# Mutating a minibinder against a PD-(D/E)XK nuclease family protein

The target is a PD-(D/E)XK nuclease family protein from uncultured Acetatifactor sp.

Target sequence: MDNHEIENLLKTVCERRKKHMAQETPAYNILAAIGEERDEAHIHSKIIYFLLDRTYDEDGENDFLKFFLREIQIPEQYIGGPWRVCREQAFEEGRIDFVMESEKFCAAIEMKIDAGDGERQLERYDMFCRKKGKAYRIYYLTLNGSAPDRQSVGSMDRQRLFLISFRKEILDWLQRCMDTAREGSYRYT

Starting minibinder, 67 residues: DEDEYFKILKIMIEIIAPLAKKGKISKAEALEIMTDVVQDVMSINGSDDSKRYVYRIADKALESFEE

Modelled complex:
């Protein structure tokens, strides 16, 4: 397949997208606004956020979010209730790739696909989470589960630092999500 | 490893079509994320065969919306 064939496929996808956008209601406009910051971030980040932020029932339950919380071993006592997911959470000293938060718990996730750590990056995240005054964990997500640089960790509480990987936690989570998406047959309206 | 990158991306793409078929997301949402996937794949380093593989999976996922 040459570049011309690839570009024709992309044009077809874009034309189908425009057709469906014209038929969609304000709910699509909200989701488009969520995706409007199309930076040079990896597509994995966008898809993970999309799956985590979607609600799939009338009660506000998000099975994919709950599967994720269990996969990263959030204690079961914290999994219930509403959770919020924020991508690219800005604060005074930086930006966190994901912050997942409920009334009782905060999980910050730094996703490293390509670049190395910034100086005291995870230490700054620890300080940010600590100020919330509730239970929290900091997850360092890499392809294979590599540890962060000591420079990034600094003086943070290492008992709050958890290593997760795409090869284990993300793949297991995605498999569970796929199994659930294929098994569901009906939803009562 | 680029092979792991595309394996993970493949699974992520394959989840989208069942969600759209079951009405858990709209077809417009599914097409938006698939457009982003195709554009991002064009910009990364990788073999032409790996890129064609992702495009075929995305195209197949999109075809399921028409049934």

All structures and effects on binding described here are computed rather than measured.

## 1. Position 4

The variant with E to H at binder position 4 is set against the starting design, its parent, and its predicted binding is indistinguishable. Neither docks in a reliable orientation, so this loss of charge in helix 1 cannot be tied to contacts. The parent stays.

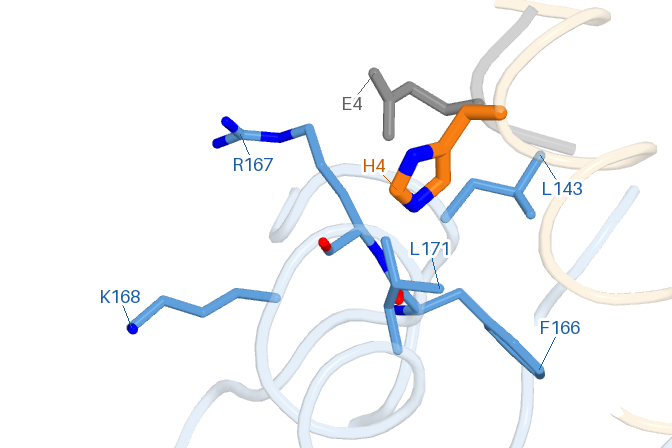
E to H at position 4, with the old side chain gray, the new one orange, and target residues including F166, R167 and K168 blue. Dashes in these pictures mark polar contacts in a single prediction; the text follows the consensus of the predictions, so the two can differ.

## 2. Positions 11, 32, 35 and 36

With I to R at position 11, E to S at 32, T to R at 35 and D to S at 36, predicted affinity comes out behind the parent's. Helices 1 and 2 become more positive, but the docking remains too uncertain to explain the loss.

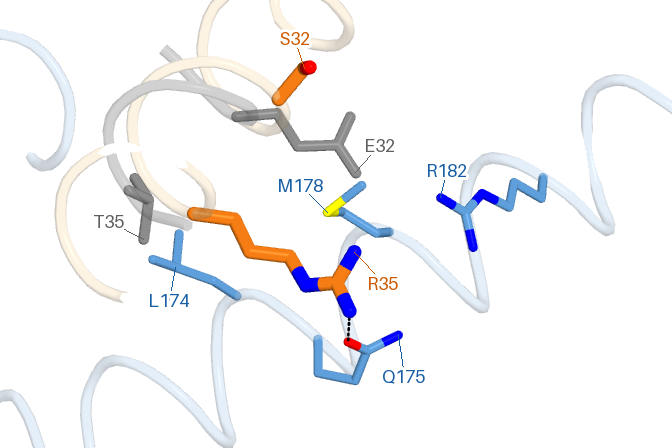
T to R at 35 and E to S at 32 near target M178 and R182, with the parent laid onto the new pose.

## 3. Position 33

I to F at position 33 makes predicted binding stronger. The binder now has a well-defined placement, with F33 in helix 2 lying against target K46, I47 and F50. The broad ring probably suits this helical patch of aromatic and aliphatic carbon better than branched isoleucine does. This variant becomes the parent.

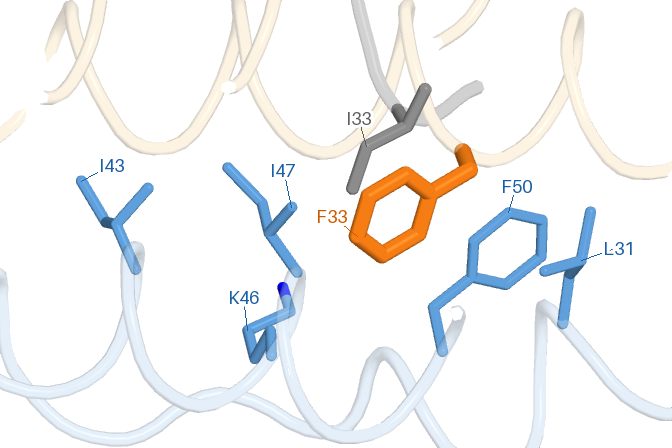
I to F at position 33, with target K46, I47 and F50.

## 4. Position 30

A to M at position 30 seems to hurt modelled binding. The alanine in helix 2 only grazes target F50, and methionine finds no lasting partner. The binder shifts: its V37 gains target I43, but its I25 loses packing and its E29 a salt bridge, both with target R54. The added bulk apparently disturbs the fit, and alanine stays.

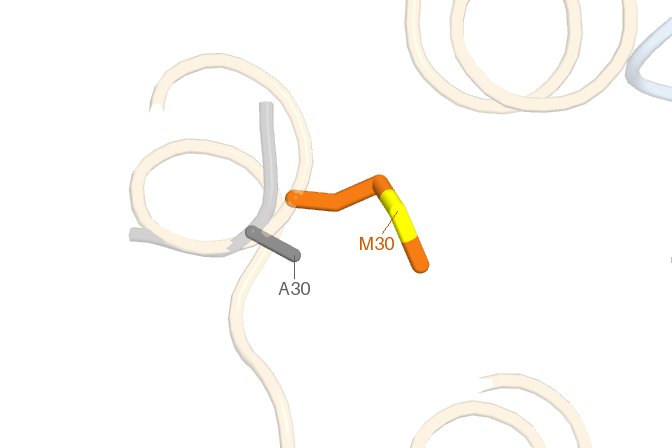
A to M at position 30, with the parent laid onto the new pose and no target residue close enough to draw.

## 5. Positions 5, 28, 33 and 63

With Y to I at position 5, A to S at 28, F to Y at 33 and E to V at 63, computed binding deteriorates. In the parent, Y5 rests on target H44 and I113, A28 meets target Y28, and E63 pairs with target R16. The variant alters all three, adds a hydroxyl to the ring at 33, and has no dependable placement. No single mutation can be blamed.

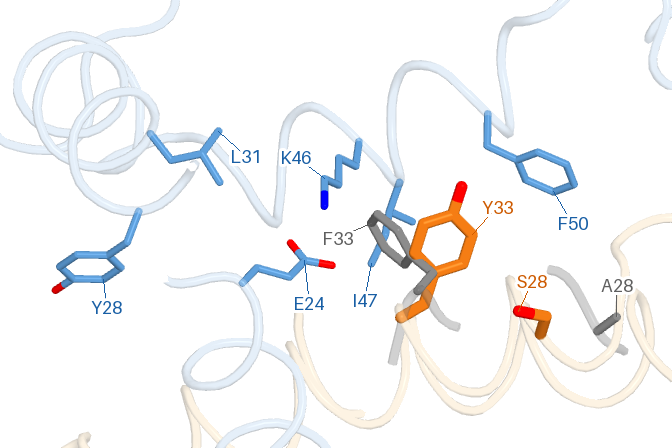
F to Y at 33 and A to S at 28, with target Y28, K46, I47 and F50.

## 6. Positions 22, 33, 36 and 52

Were the binder to take on K to M at position 22, F to Y at 33, D to N at 36 and R to Y at 52, the predicted result would be weaker binding. The parent's K22 and R52 touch target A181 and M1, respectively, and neutral asparagine cannot reproduce the salt bridge from D36 to target K46. Docking again becomes uncertain, which casts suspicion on tyrosine at 33 without isolating it.

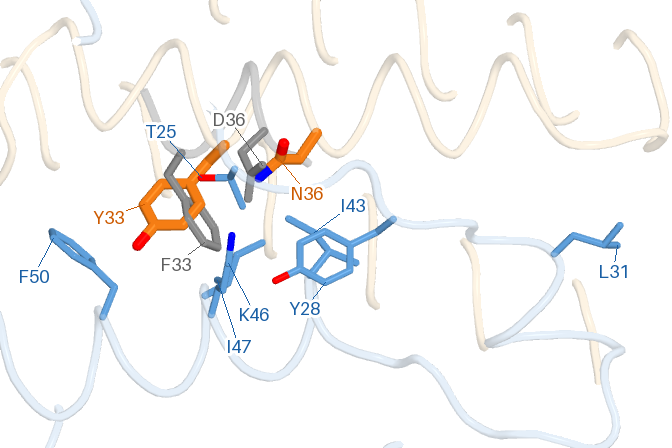
F to Y at 33 and D to N at 36, with target Y28, K46, I47 and F50.

## 7. Positions 4, 19, 35 and 48

The variant with E to R at position 4, L to I at 19, T to E at 35 and D to F at 48 shows inferior predicted binding. The parent's E4 and D48 hardly reach the target, whereas L19 lies on target F64 and M178, and T35 on target V13. Altered branching or added charge could upset these nonpolar contacts, but the variant docks too uncertainly to tell.

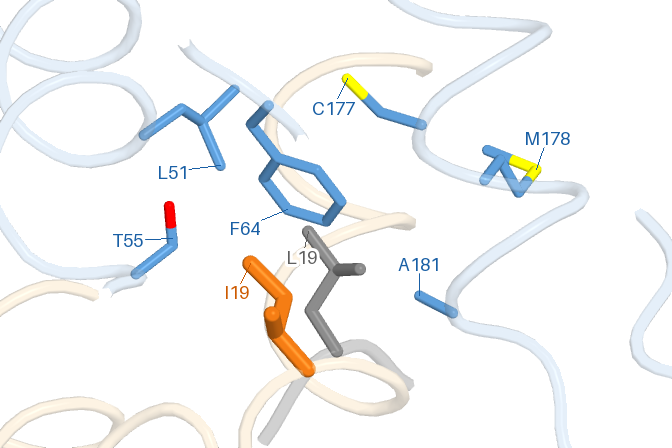
L to I at position 19, with target F64, M178 and A181.

## 8. Position 18

With P to E at position 18, predicted affinity comes out ahead. Proline touches target M178, while glutamate lies along target A181 and R182. The binder resettles, bringing its Y5 onto target F166 and its I15 onto target F64. Removing proline may regularize helix 1, and an acid suits the neighborhood of an arginine, although no salt bridge appears. The mutation is carried forward.

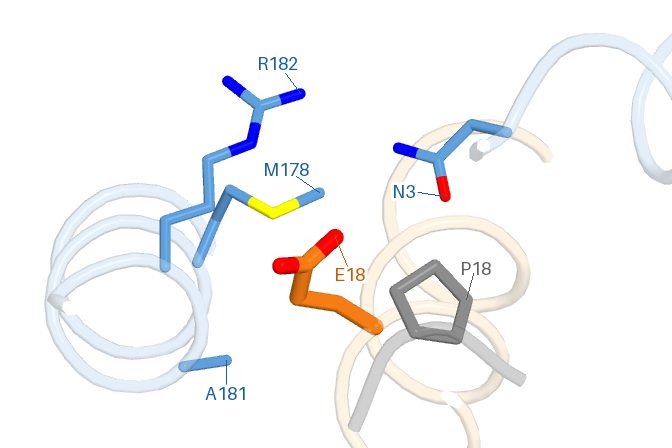
P to E at position 18 near target M178, A181 and R182, with the parent laid onto the new pose.

## 9. Position 9, isoleucine

L to I at position 9 makes predicted binding no different. Leucine in helix 1 touches target I47, and isoleucine adds target I43 and H44. The wider contact brings no evident benefit, so leucine stays.

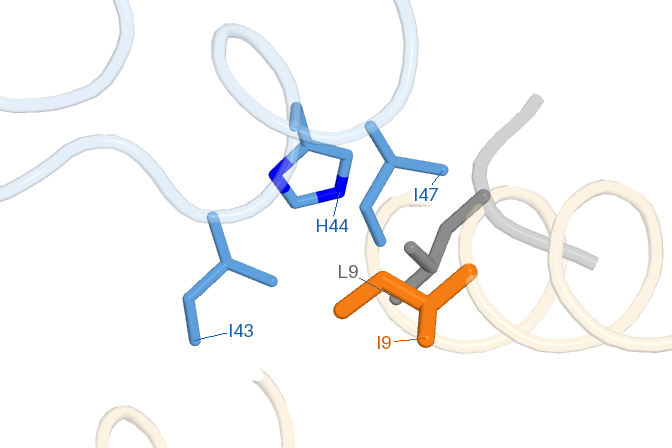
L to I at position 9 near target I43, H44 and I47, with the parent laid onto the new pose.

## 10. Position 9, glutamate

L to E at position 9 seems not to matter for modelled binding. Glutamate leaves target I47 to pack against and hydrogen-bond with target H44. As the binder moves, its K22 reaches target S185 and its Y5 loses a backbone hydrogen bond to target H44. Gains and losses may cancel, and the parent is retained.

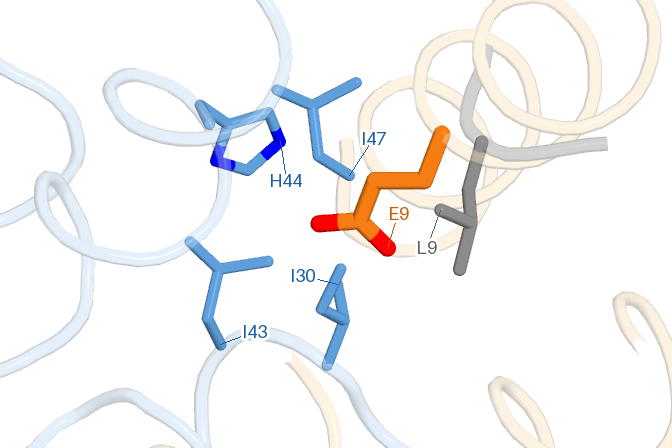
L to E at position 9, with target I43, H44 and I47.

## 11. Position 11

With I to F at position 11, computed binding improves over the parent. Isoleucine reaches only target L174, whereas the ring spans target L174, Q175 and M178. Binder E18 also gains target M178, binder L19 gains target A181, and binder K24 hydrogen-bonds to the backbone of target T180. The larger nonpolar surface probably seats helix 1 more fully. This variant becomes the parent.

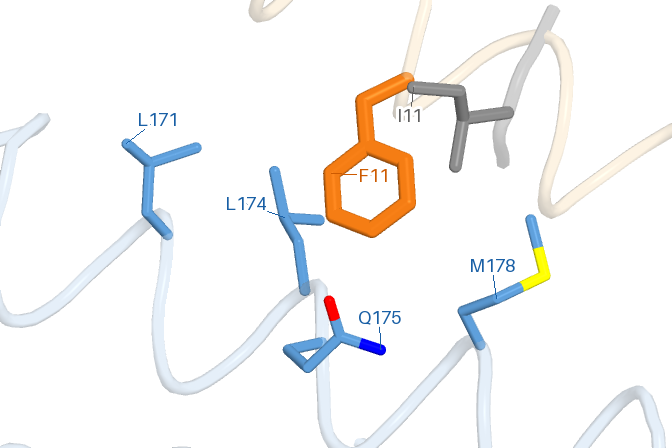
I to F at position 11, with target L171, L174, Q175 and M178.

## 12. Position 42

Were the binder to adopt M to R at position 42, binding would be expected to weaken. Methionine in helix 2 touches target L10; arginine keeps that contact, adds target I6 and forms a salt bridge with target E7. The binder shifts, however, and despite other new contacts its Y5 leaves target L143 and F166. That distant loss may outweigh the local gain.

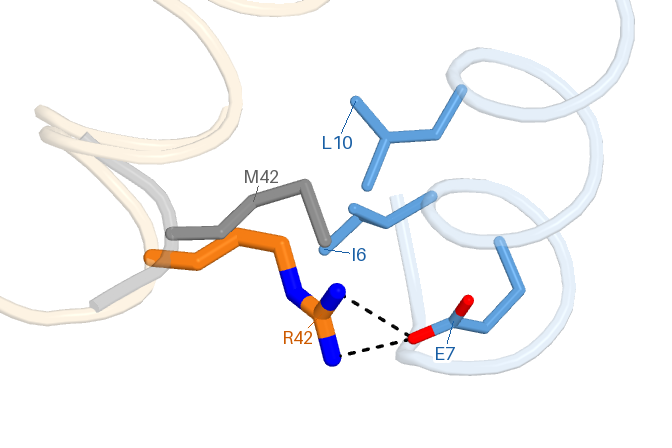
M to R at position 42 near target I6, E7 and L10, with the parent laid onto the new pose.

## 13. Positions 6, 18, 19 and 55

The variant with F to H at position 6, E to D at 18, L to E at 19 and Y to F at 55 is predicted to be far inferior to the parent, and has no reliable placement. The parent's F6 only brushes target E40, while Y55 meets target M1 and L9. A charge replacing L19, which lies on target F64 and A181, is a plausible cause, as is shorter reach at 18. Neither is isolated.

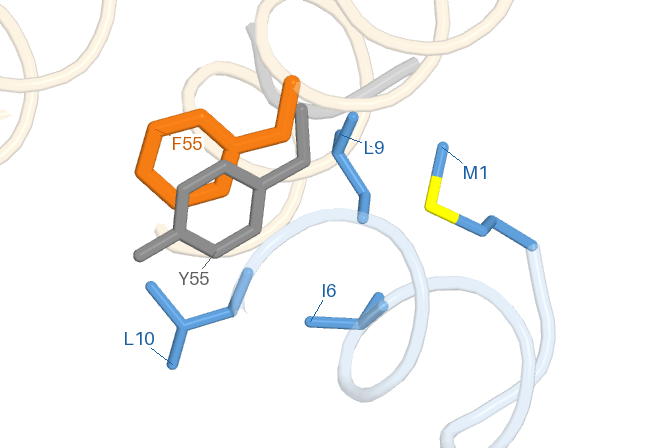
Y to F at position 55 near target M1 and L9, with the variant laid onto the parent's pose.

## 14. Positions 2, 5, 9 and 42

With E to P at position 2, Y to D at 5, L to I at 9 and M to K at 42, predicted affinity falls far behind. Proline removes a like-charge approach to target E40, but D5 creates another with target D114 and gives up target I113, L143 and F166. In the shifted binder, I9 holds only target I43, and K42 loses target L10. Lost nonpolar packing probably contributes.

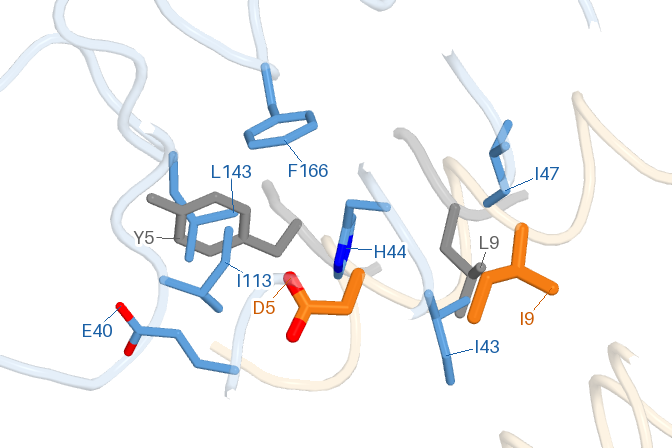
Y to D at 5 and L to I at 9, with target I43, H44, I113, L143 and F166.

## 15. Position 22

K to L at position 22 makes predicted binding weaker. Lysine, near the end of helix 1, hydrogen-bonds to the backbone of target R182; leucine's side chain cannot, and rests on target A181. Binder E18 gains a salt bridge with target R182, among other changes, but binder M12 and I15 lose target L51 and C177. The lysine may help hold the helix in register, and it stays.

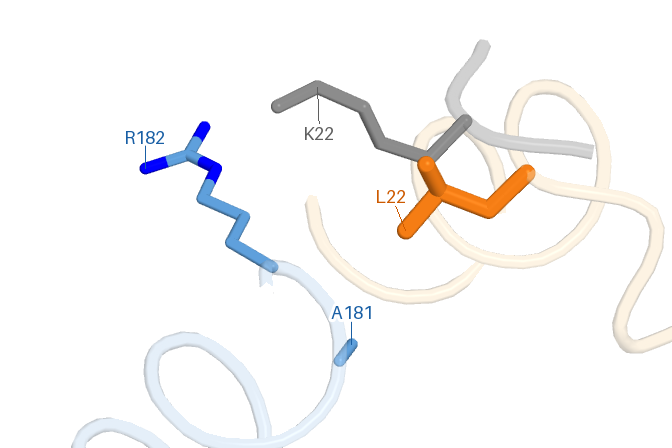
K to L at position 22, with target A181 and R182.

## 16. Positions 1, 16, 29 and 33

Together, D to E at position 1, I to D at 16, E to N at 29 and F to L at 33 seem to hurt modelled binding greatly. Binder residue 1 loses target L143, 16 nearly leaves target F50, 29 trades its salt bridge with target R54 for contact with target F50, and 33 loses target K46. The binder also shifts. A charge beside an aromatic patch is likely costly, though its share is unknown.

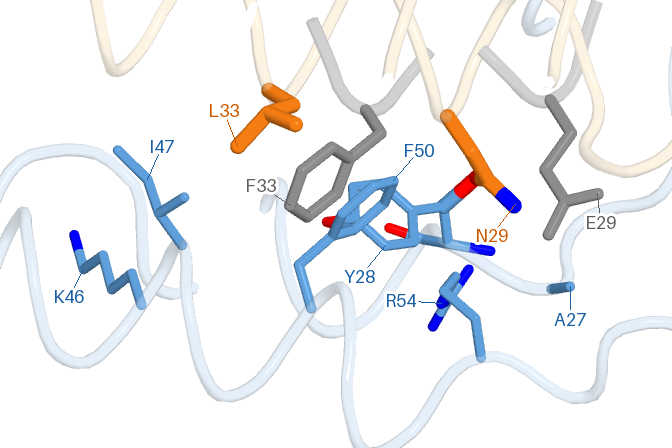
F to L at 33 and E to N at 29, with target K46, I47, F50 and R54.

## 17. Positions 5, 9, 36 and 41

With Y to L at position 5, L to I at 9, D to S at 36 and V to A at 41, computed binding improves. L5 preserves tyrosine's packing on target H44, I113, L143 and F166, along with the backbone hydrogen bond. I9 holds only target H44, A41 still meets target I43, and S36 gives up salt bridges with target R17 and K46.

Smaller side chains may let helix 2 reseat: binder V37 gains target K46, binder D40 hydrogen-bonds to target H42, and binder M42 reaches target V13. The credit belongs to the set, and all four are carried forward.

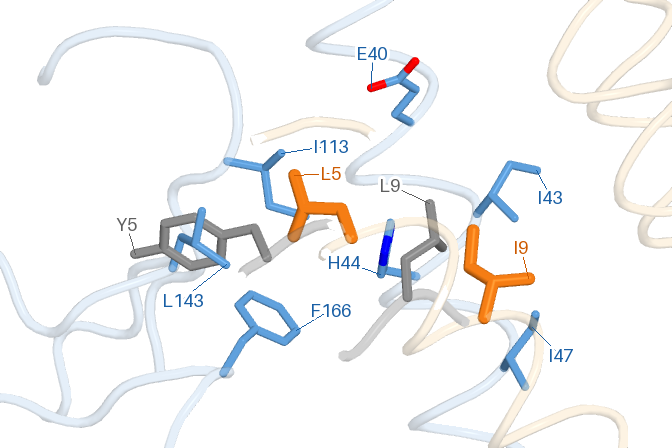
Y to L at 5 and L to I at 9, with target H44, I113, L143 and F166.

## 18. Positions 2, 18, 55 and 65

Were the binder to take on E to I at position 2, E to D at 18, Y to W at 55 and F to W at 65, a large loss of binding would be expected. In the parent, E2 sits near target E40, E18 spans target M178, A181 and R182, Y55 meets target C14 and R17, and F65 has no stable target partner. The variant's docking is unresolved, leaving the cause open, though it shares aspartate at 18 with step 13.

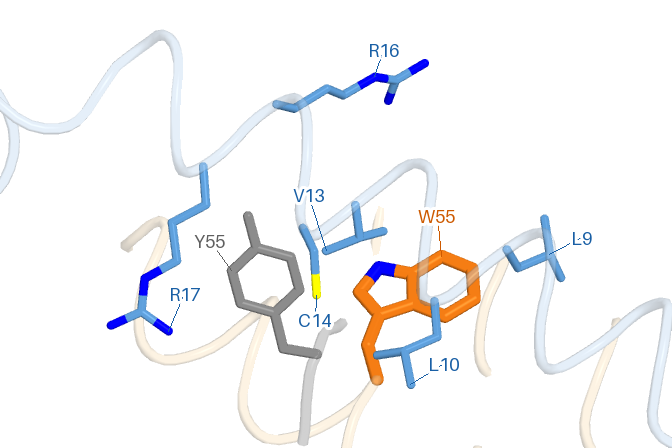
Y to W at position 55 near target V13, C14 and R17, with the variant laid onto the parent's pose.

## The resulting design

The best design comes from step 17 and is predicted to bind far better than the start, through a well-defined interface. Its new residues are L5, I9, F11, E18, F33, S36 and A41.

Final sequence: DEDELFKIIKFMIEIIAELAKKGKISKAEALEFMTSVVQDAMSINGSDDSKRYVYRIADKALESFEE

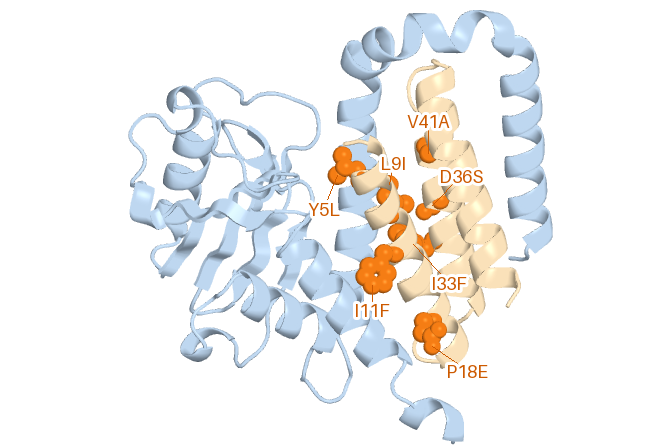
The final complex, with the target pale blue, the binder pale orange and side chains that differ from the start as orange spheres.

## What the target asks of a binder

The predictions favor a long nonpolar face on binder helix 1. Leucine or tyrosine at 5 fits against target H44, I113, L143 and F166, while binder F11, M12, I15 and L19 cover the surface around target L51, F64, L174 and M178. Toward the helix's end, they favor glutamate over proline at 18 and a hydrogen-bonding lysine at 22. On helix 2, they favor phenylalanine at 33 against target K46, I47 and F50. Small residues at 36 and 41 are supported only as part of a set, and position 9 tolerates leucine, isoleucine or glutamate.

Single mutations argue against methionine at 30, leucine at 22 and arginine at 42. Combined mutations warn, less certainly, against acids at 5, 16 and 19, aspartate at 18, and tyrosine or leucine at 33. Overall, the predictions favor preserving the packing along helix 1 over adding a salt bridge at its expense.